The target is an aryl carrier-like protein from Actinomycetes.

Target sequence: MALTMQQIREDVADVLGEDPADIPDDENLADYGLDSVRLMSLVERWRREHGADITFVALAERPAIEAWSPLLGAEA

Starting minibinder sequence: MITALDLDEFAWKLYLRAEKSGGEERRKLLKSVKAVLSVVVRMPPEEASEEELEEIYRILRKVDPEIAEEFRKFVEENR

Here is the predicted structure of the unmutated complex.
Amino acid sequence: MALTMQQIREDVADVLGEDPADIPDDENLADYGLDSVRLMSLVERWRREHGADITFVALAERPAIEAWSPLLGAEA
Amino acid sequence: MITALDLDEFAWKLYLRAEKSGGEERRKLLKSVKAVLSVVVRMPPEEASEEELEEIYRILRKVDPEIAEEFRKFVEENR
């Protein structure tokens, strides 16, 4: 089942301990406390729950929700 | 030659092991994941320099010498 934009926002917020409404799609998530272990936990979650074909390296290139959505198939 | 994706894979395997672990072992594994990935984000995607590999090894030795030895073997097997 493909991820939605809302599901991506909720998962990111959960990992960061933030309200999904407080995380802009276009902001660098490192500014909101995203570190490498938290990012890897998203990779693990999305691989496990959705079969996402993603890597840490791919997500780390531009750690922003709008950059991740095409990698996760949310806007296709 | 060792690429950023090879290091990503090494860190991924440590992360999966940490998910099945608790206590100090989990802490050491997650610290090791951070160490590897901190270098990965700064390196060119195609190859790691010998300096970068040595840096990872030195950090891992401070965290857990057994994990550092796993890294050394991984590097040798993928050289």
């Amino acid at each position: 089942m493909a991820l939605t934009m809302q599901q991506i926002r909720e998962d990111v917020a959960d990992v960061l301990g933030e309200d999904p409404a407080d995380i802009p799609d276009d902001e660098n998530l490192a500014d909101y406390g995203l570190d490498s272990v938290r990012l890897m936990s998203l990779v693990e979650r999305w691989r496990r729950e959705h079969g996402a074909d993603i890597t840490f390296v791919a997500l780390a290139e531009r750690p922003a929700i709008e950059a991740w959505s095409p990698l996760l198939g949310a806007e296709a | 030659m060792i690429t950023a994706l090879d290091l990503d894979e090494f860190a991924w395997k440590l992360y999966l092991r940490a998910e099945k672990s608790g206590g100090e072992e989990r802490r050491k594994l997650l610290k090791s994941v951070k160490a590897v990935l901190s270098v990965v984000v700064r390196m060119p995607p195609e190859e790691a320099s010998e300096e970068e590999l040595e840096e990872i090894y030195r950090i891992l030795r401070k965290v857990d010498p057994e994990i550092a030895e796993e890294f050394r073997k991984f590097v040798e097997e993928n050289r």

All structures and binding effects described here are computed predictions, not measurements.

The predicted binding call for W12Y against the target is a gain. On the binder's first helix, Tyr12 lies against the same target residues as the tryptophan it replaces: Met40, Val43, Glu44 and Arg47. Nearby, binder Glu9 gains a salt bridge to target Arg47. The smaller ring may give that arginine room to pair, although the contacts at position 12 do not themselves explain the gain. This mutant becomes the parent sequence, the best design so far, on which further substitutions are made and judged.

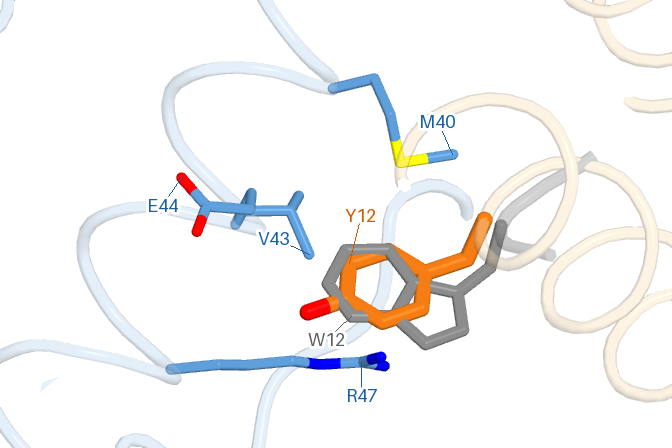
W12Y, with the old side chain in gray, the new one in orange, and target Met40, Val43, Glu44 and Arg47 in blue. Dashes in these pictures mark polar contacts in a single prediction; the text follows the consensus of the predictions, so the two can differ.

Here L5Y/Y15V sharply lowers predicted binding. In the parent's first helix, Leu5 rests on target Thr55 and Val57, while Tyr15 covers target Met40, Ser41 and Glu44. The mutant cannot be placed reliably on the target, so its contacts are unknown. Valine is much shorter than tyrosine and less suited to a helix, but either substitution could be responsible. Neither is kept.

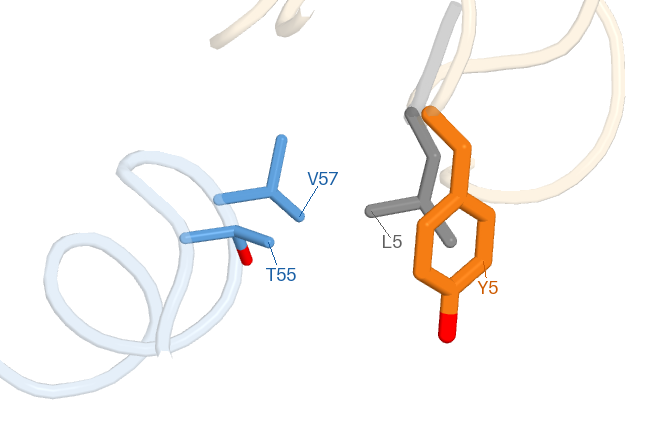
L5Y near target Thr55 and Val57, with the mutant overlaid on the parent's pose.

The D8W/Y12F form of the binder is predicted to grip the target far less tightly. Binder Asp8 hydrogen-bonds to the backbone of target Phe56 and Val57, and tryptophan has no carboxylate to do that job. Phenylalanine keeps the ring at binder position 12 but drops the hydroxyl. No trustworthy complex emerges to show which change matters more, and the parent sequence stands.

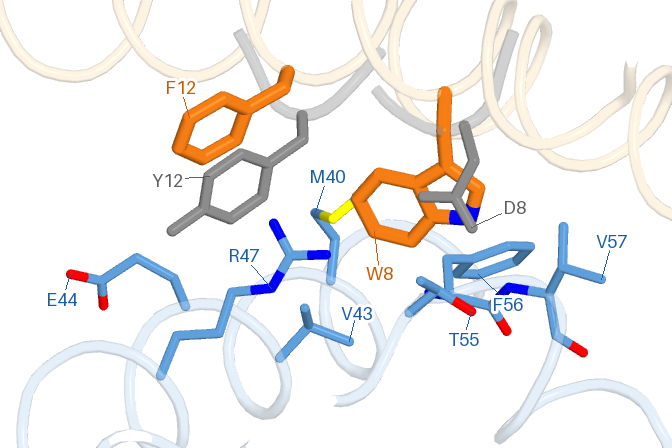
D8W/Y12F overlaid on the parent's pose, near target Met40, Arg47, Phe56 and Val57.

For D8E/S38D, the computed binding call is a gain. Binder Glu8 keeps the hydrogen bonds to the backbone of target Phe56 and Val57 and, being one carbon longer, also forms a salt bridge with target Arg47. Binder Glu9 gives up its own bridge to that arginine, and Tyr12 loses touch with target Val43. On the second helix, where Ser38 had no lasting contact, Asp38 hydrogen-bonds to target Ser36, and binder Val40 settles against target Phe56. Both new acids plausibly help, and both pass into the new parent sequence alongside Tyr12.

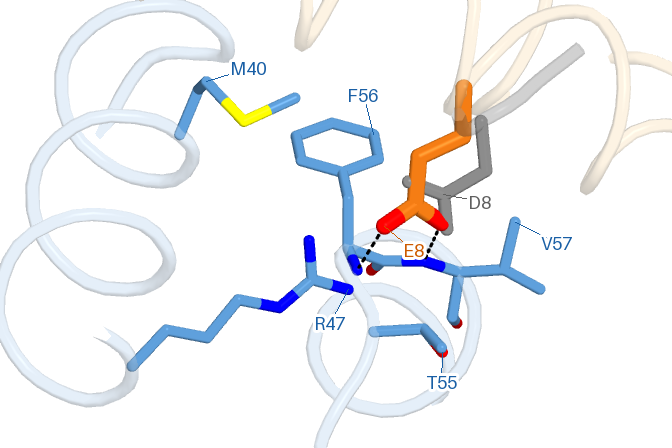
D8E with target Met40, Arg47, Thr55, Phe56 and Val57.

Here E19L keeps predicted binding about steady. Glu19, on the binder's first helix, has no persistent partner, whereas Leu19 leans on target Glu44. Removing an acid near another acid sounds useful, but a hydrocarbon touching a charged side chain probably earns little. The parent keeps Glu19.

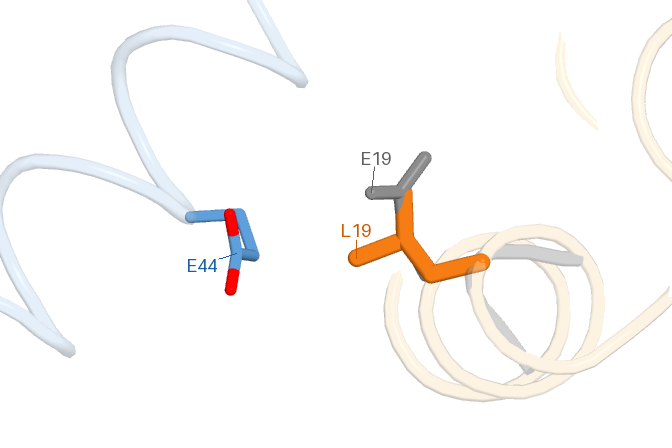
E19L beside target Glu44.

The I59N/V63I form is expected to grip the target about as tightly as the parent. Both positions lie on the binder's third helix and make no sustained target contact before or after, which fits the neutral result. The pair is not carried forward.

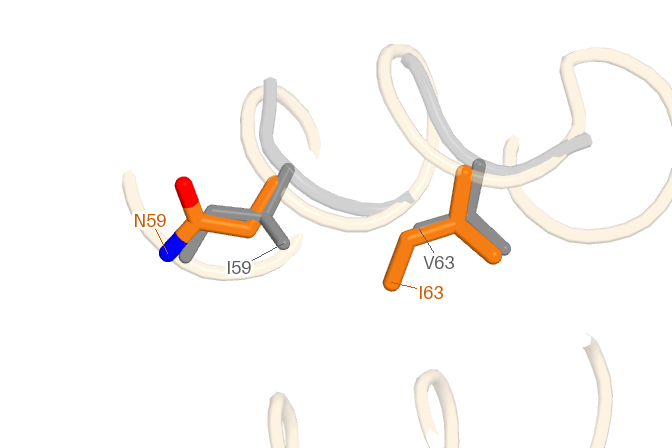
I59N/V63I, with no target residue near enough to draw.

The predicted binding call for E8D/Y15L is a large loss. Binder Asp8 still bonds to the backbone of target Phe56 and Val57 but lacks the salt bridge to Arg47. Binder Leu15 keeps target Met40 and Glu44 while losing Ser41, and binder Glu19 now touches target Glu44. Shorter reach at either substituted position could account for the drop, so Glu8 and Tyr15 both stay.

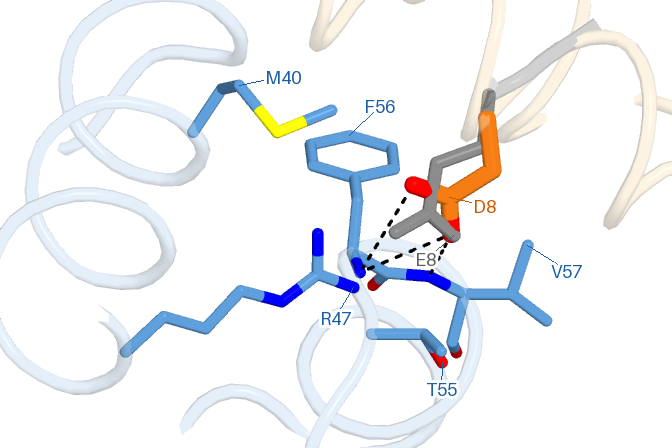
E8D with target Met40, Arg47, Thr55, Phe56 and Val57.

Here Y12Q/L16Y lowers modelled binding. Binder Gln12 hydrogen-bonds to target Glu44 and Arg47 but no longer covers Met40 as the tyrosine did. One turn along, binder Leu16 only grazes target Glu44, and Tyr16 finds no regular partner. Even with a new salt bridge from binder Glu19 to target Arg48, the mutant is set aside. Added polar contacts may be a poor trade for a ring against methionine, since polar groups must shed water to pair.

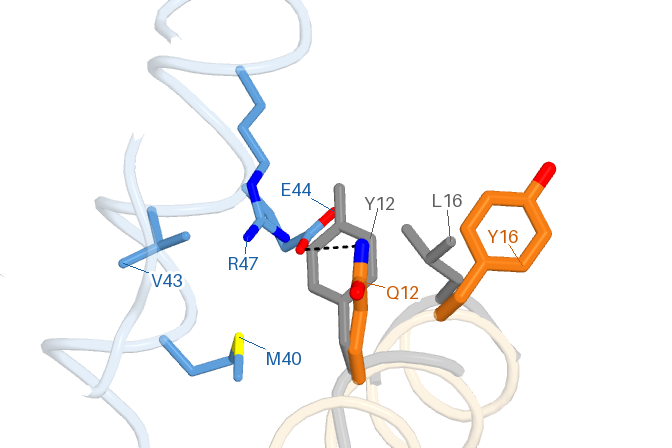
Y12Q/L16Y with target Met40, Val43, Glu44 and Arg47.

The L5V/E8W form is predicted to hold the target far less tightly. Binder Val5 falls short of target Thr55 and Val57, which leucine reached. Binder Trp8 spreads across target Met40, Val43, Arg47, Thr55 and Phe56, but the salt bridge and backbone hydrogen bonds are gone. Broad packing apparently cannot repay these combined losses, and the parent is unchanged.

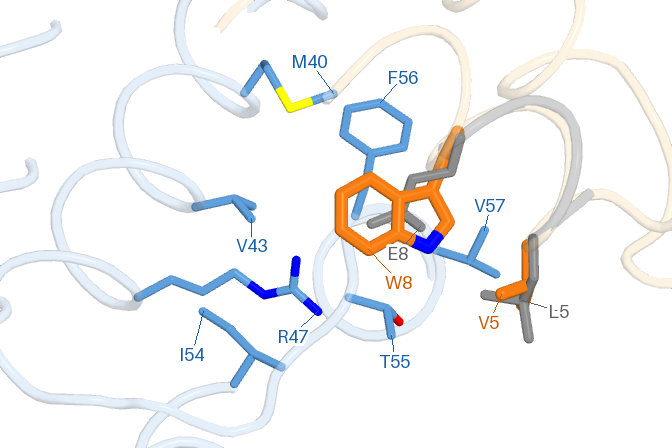
L5V/E8W among target Met40, Val43, Arg47 and Ile54 through Val57.

The computed call for E8N/Y12E is a large loss of binding. The mutant has no dependable placement, so we can only reason from chemistry. Binder Asn8 lacks the charge that paired with target Arg47, and binder Glu12 would put an acid in place of a ring beside target Met40 and Glu44. Both substitutions are dropped.

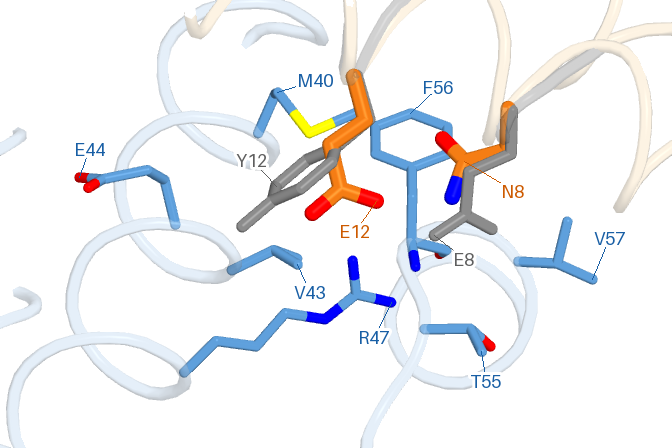
E8N/Y12E overlaid on the parent's pose, near target Met40, Glu44, Arg47, Phe56 and Val57.

Here K73R leaves predicted binding essentially steady. It exchanges one positive side chain for another on the binder's fourth helix, where neither engages the target in any lasting way. The parent sequence retains Lys73.

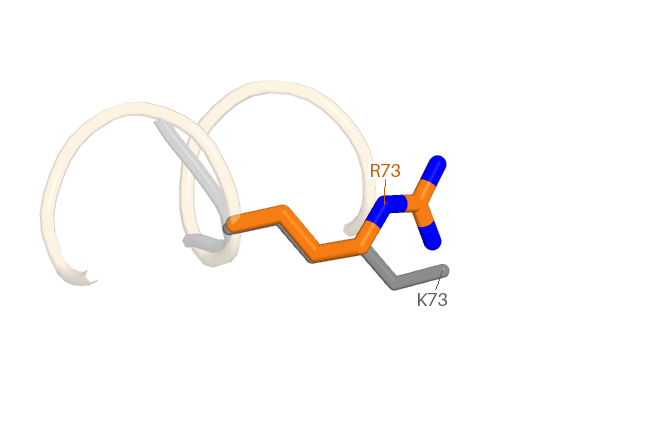
K73R, with no target residue close enough to show.

The L30I form is modelled to grip the target about as tightly as before. On the binder's second helix, Leu30 just brushes target Val37, and Ile30 makes fuller contact with it. This small hydrophobic addition seems too minor to matter, and it is not adopted.

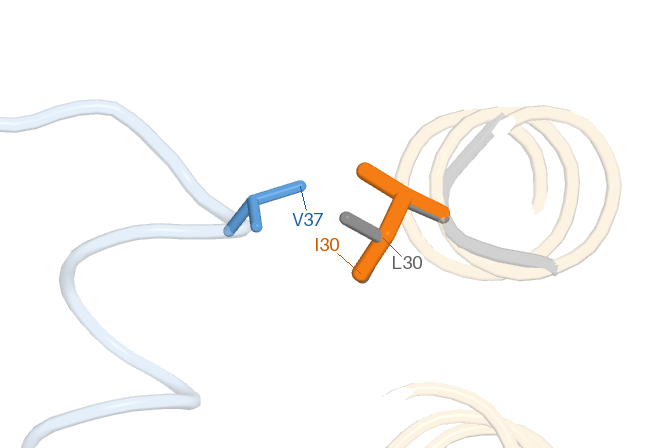
L30I beside target Val37.

The predicted binding call for L5M/Y12W is no real change. Binder Met5 takes over leucine's contacts with target Thr55 and Val57, and binder Trp12 takes over tyrosine's with target Met40, Glu44 and Arg47. Binder Glu8 adds packing against target Val57. Notice that tryptophan returns without evident cost, so tyrosine's earlier advantage may depend on its neighbours, or Met5 may compensate. The parent stays as it is.

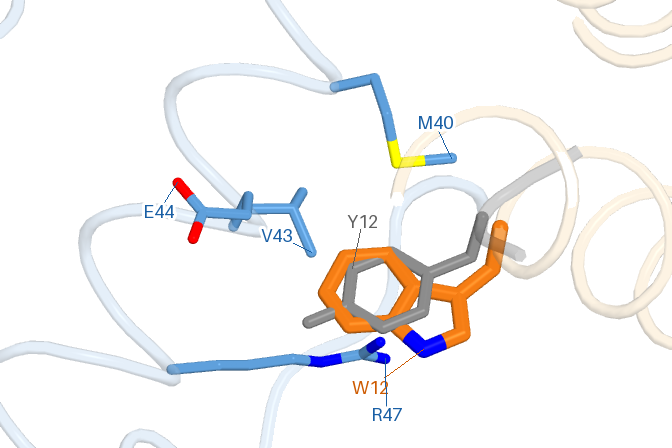
Y12W with target Met40, Val43, Glu44 and Arg47.

Here L37M lowers computed binding. Leu37, on the binder's second helix, fits against target Ser36, Met40 and Phe56, and methionine loses the Ser36 contact. The surrounding packing also shifts: binder Leu30 meets target Val37 and binder Val33 meets target Met40, but binder Val40 leaves target Phe56. Branched leucine probably seats this helix better than flexible methionine does, and it remains in the parent.

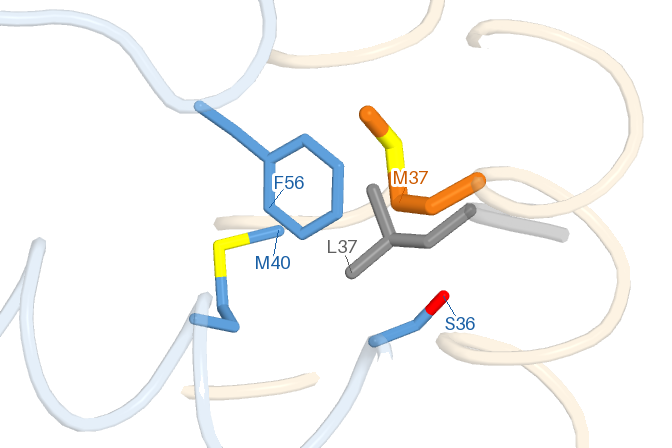
L37M with target Ser36, Met40 and Phe56.

The E8L form is expected to grip the target far less tightly, and no reliable bound arrangement is found for it. Leucine is close to glutamate in size, yet its side chain can neither pair with target Arg47 nor hydrogen-bond to the backbone of target Phe56 and Val57. Because this substitution comes alone, it is good evidence that binder position 8 depends on polar chemistry. Glu8 stays.

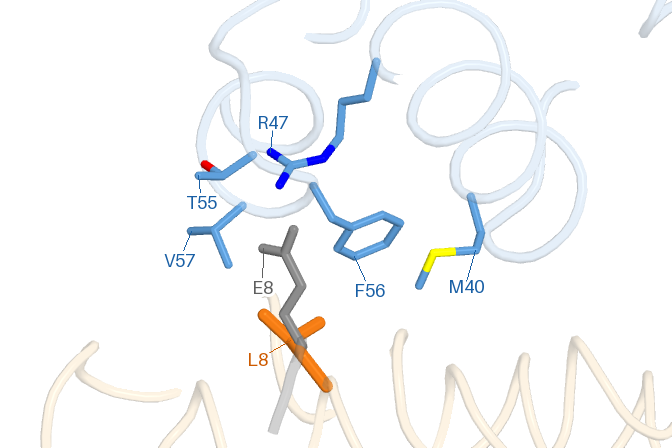
E8L overlaid on the parent's pose, near target Met40, Arg47, Thr55, Phe56 and Val57.

For L5Y/D38M, the predicted binding call is a loss. Binder Tyr5 preserves leucine's contacts with target Thr55 and Val57, while binder Met38 merely skims target Ser36, to which aspartate was hydrogen-bonded. New contacts from binder Glu8 to target Val57 and from binder Glu9 to target Arg47 do not rescue the mutant. The missing hydrogen bond is a plausible cause, though tyrosine's bulk may contribute. Neither substitution is retained.

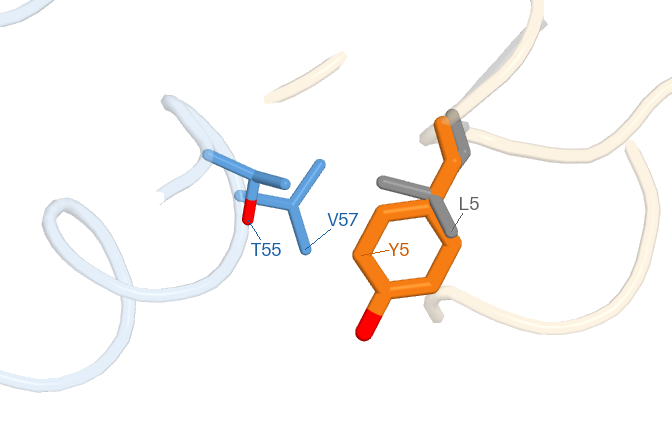
L5Y with target Thr55 and Val57.

Here E8N/V40Y greatly lowers predicted binding. Binder Asn8 makes only glancing contact with target Met40, Thr55 and Phe56, without glutamate's salt bridge or backbone hydrogen bonds. Binder Tyr40 keeps valine's contact with target Phe56 and extends to Val57. Meanwhile, binder Leu5 loses target Val57 and binder Leu16 gains target Glu44. Losing the glutamate likely matters, and the large ring may also displace the first helix. The parent sequence stands.

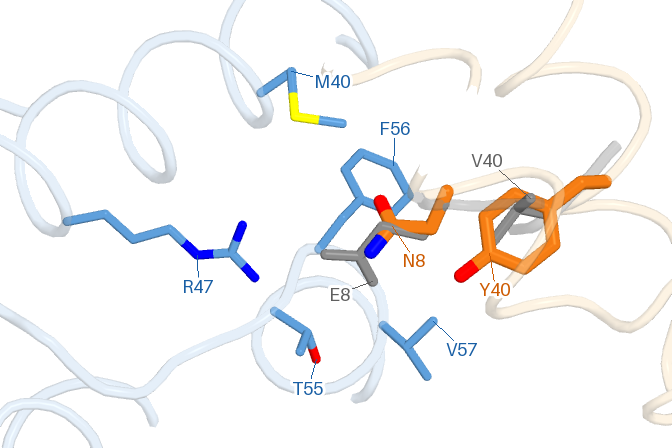
E8N/V40Y with target Met40, Arg47, Thr55, Phe56 and Val57.

The A11E form is predicted to grip the target far less tightly. Ala11, on the binder's first helix, lightly touches target Met40, and the mutant yields no credible complex to inspect. Glutamate probably forces bulk and charge into a tight, nonpolar space, so a position with little contact can still have little tolerance. Ala11 is kept.

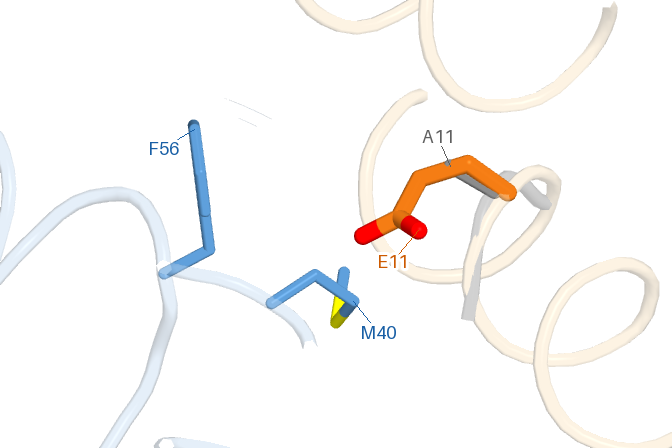
A11E overlaid on the parent's pose, near target Met40 and Phe56.

The best design overall carries D8E/W12Y/S38D. Its interface is modelled with confidence, and its predicted binding is far better than that of the starting design.

Final sequence: MITALDLEEFAYKLYLRAEKSGGEERRKLLKSVKAVLDVVVRMPPEEASEEELEEIYRILRKVDPEIAEEFRKFVEENR

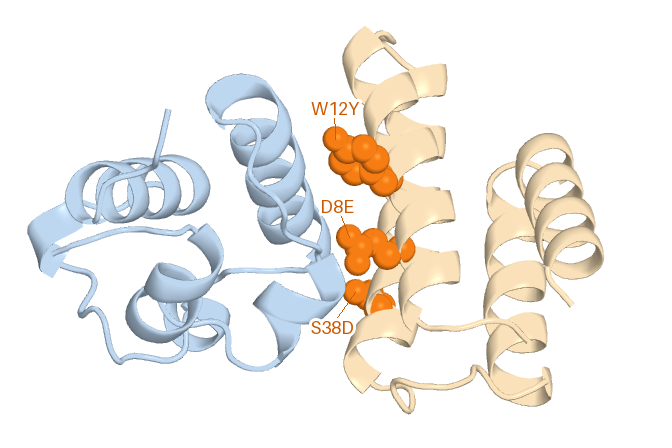
The whole final complex, with the target in pale blue, the binder in pale orange and the side chains of D8E/W12Y/S38D as orange spheres.

The predictions favor a binder whose first two helices cover target Met40 and Phe56 and add well-placed polar contacts around them. The clearest preference is for glutamate at binder position 8, which reaches both target Arg47 and the backbone of Phe56 and Val57. On the same helix, they favor tyrosine or tryptophan at position 12, over target Met40, Glu44 and Arg47, and leucine or methionine at position 5, against target Thr55 and Val57. Binder Ala11 is best left small and uncharged. Binder Tyr15 is worth keeping, though its replacements come only in double mutants.

On the binder's second helix, the favored arrangement has Leu37 against target Ser36, Met40 and Phe56, with binder Val40 and Val41 also on that phenylalanine. Binder Asp38 supplies a hydrogen bond to target Ser36, although its benefit is never isolated.

The predictions argue against removing the acid at binder position 8, adding one at 11, or exchanging Leu37 for methionine. With less certainty, they disfavor shorter side chains at 5 and 15 and nonaromatic polar ones at 12. The substitutions tried at binder positions 19, 30, 59, 63 and 73, at the rim of the interface or away from it, offer no predicted gain.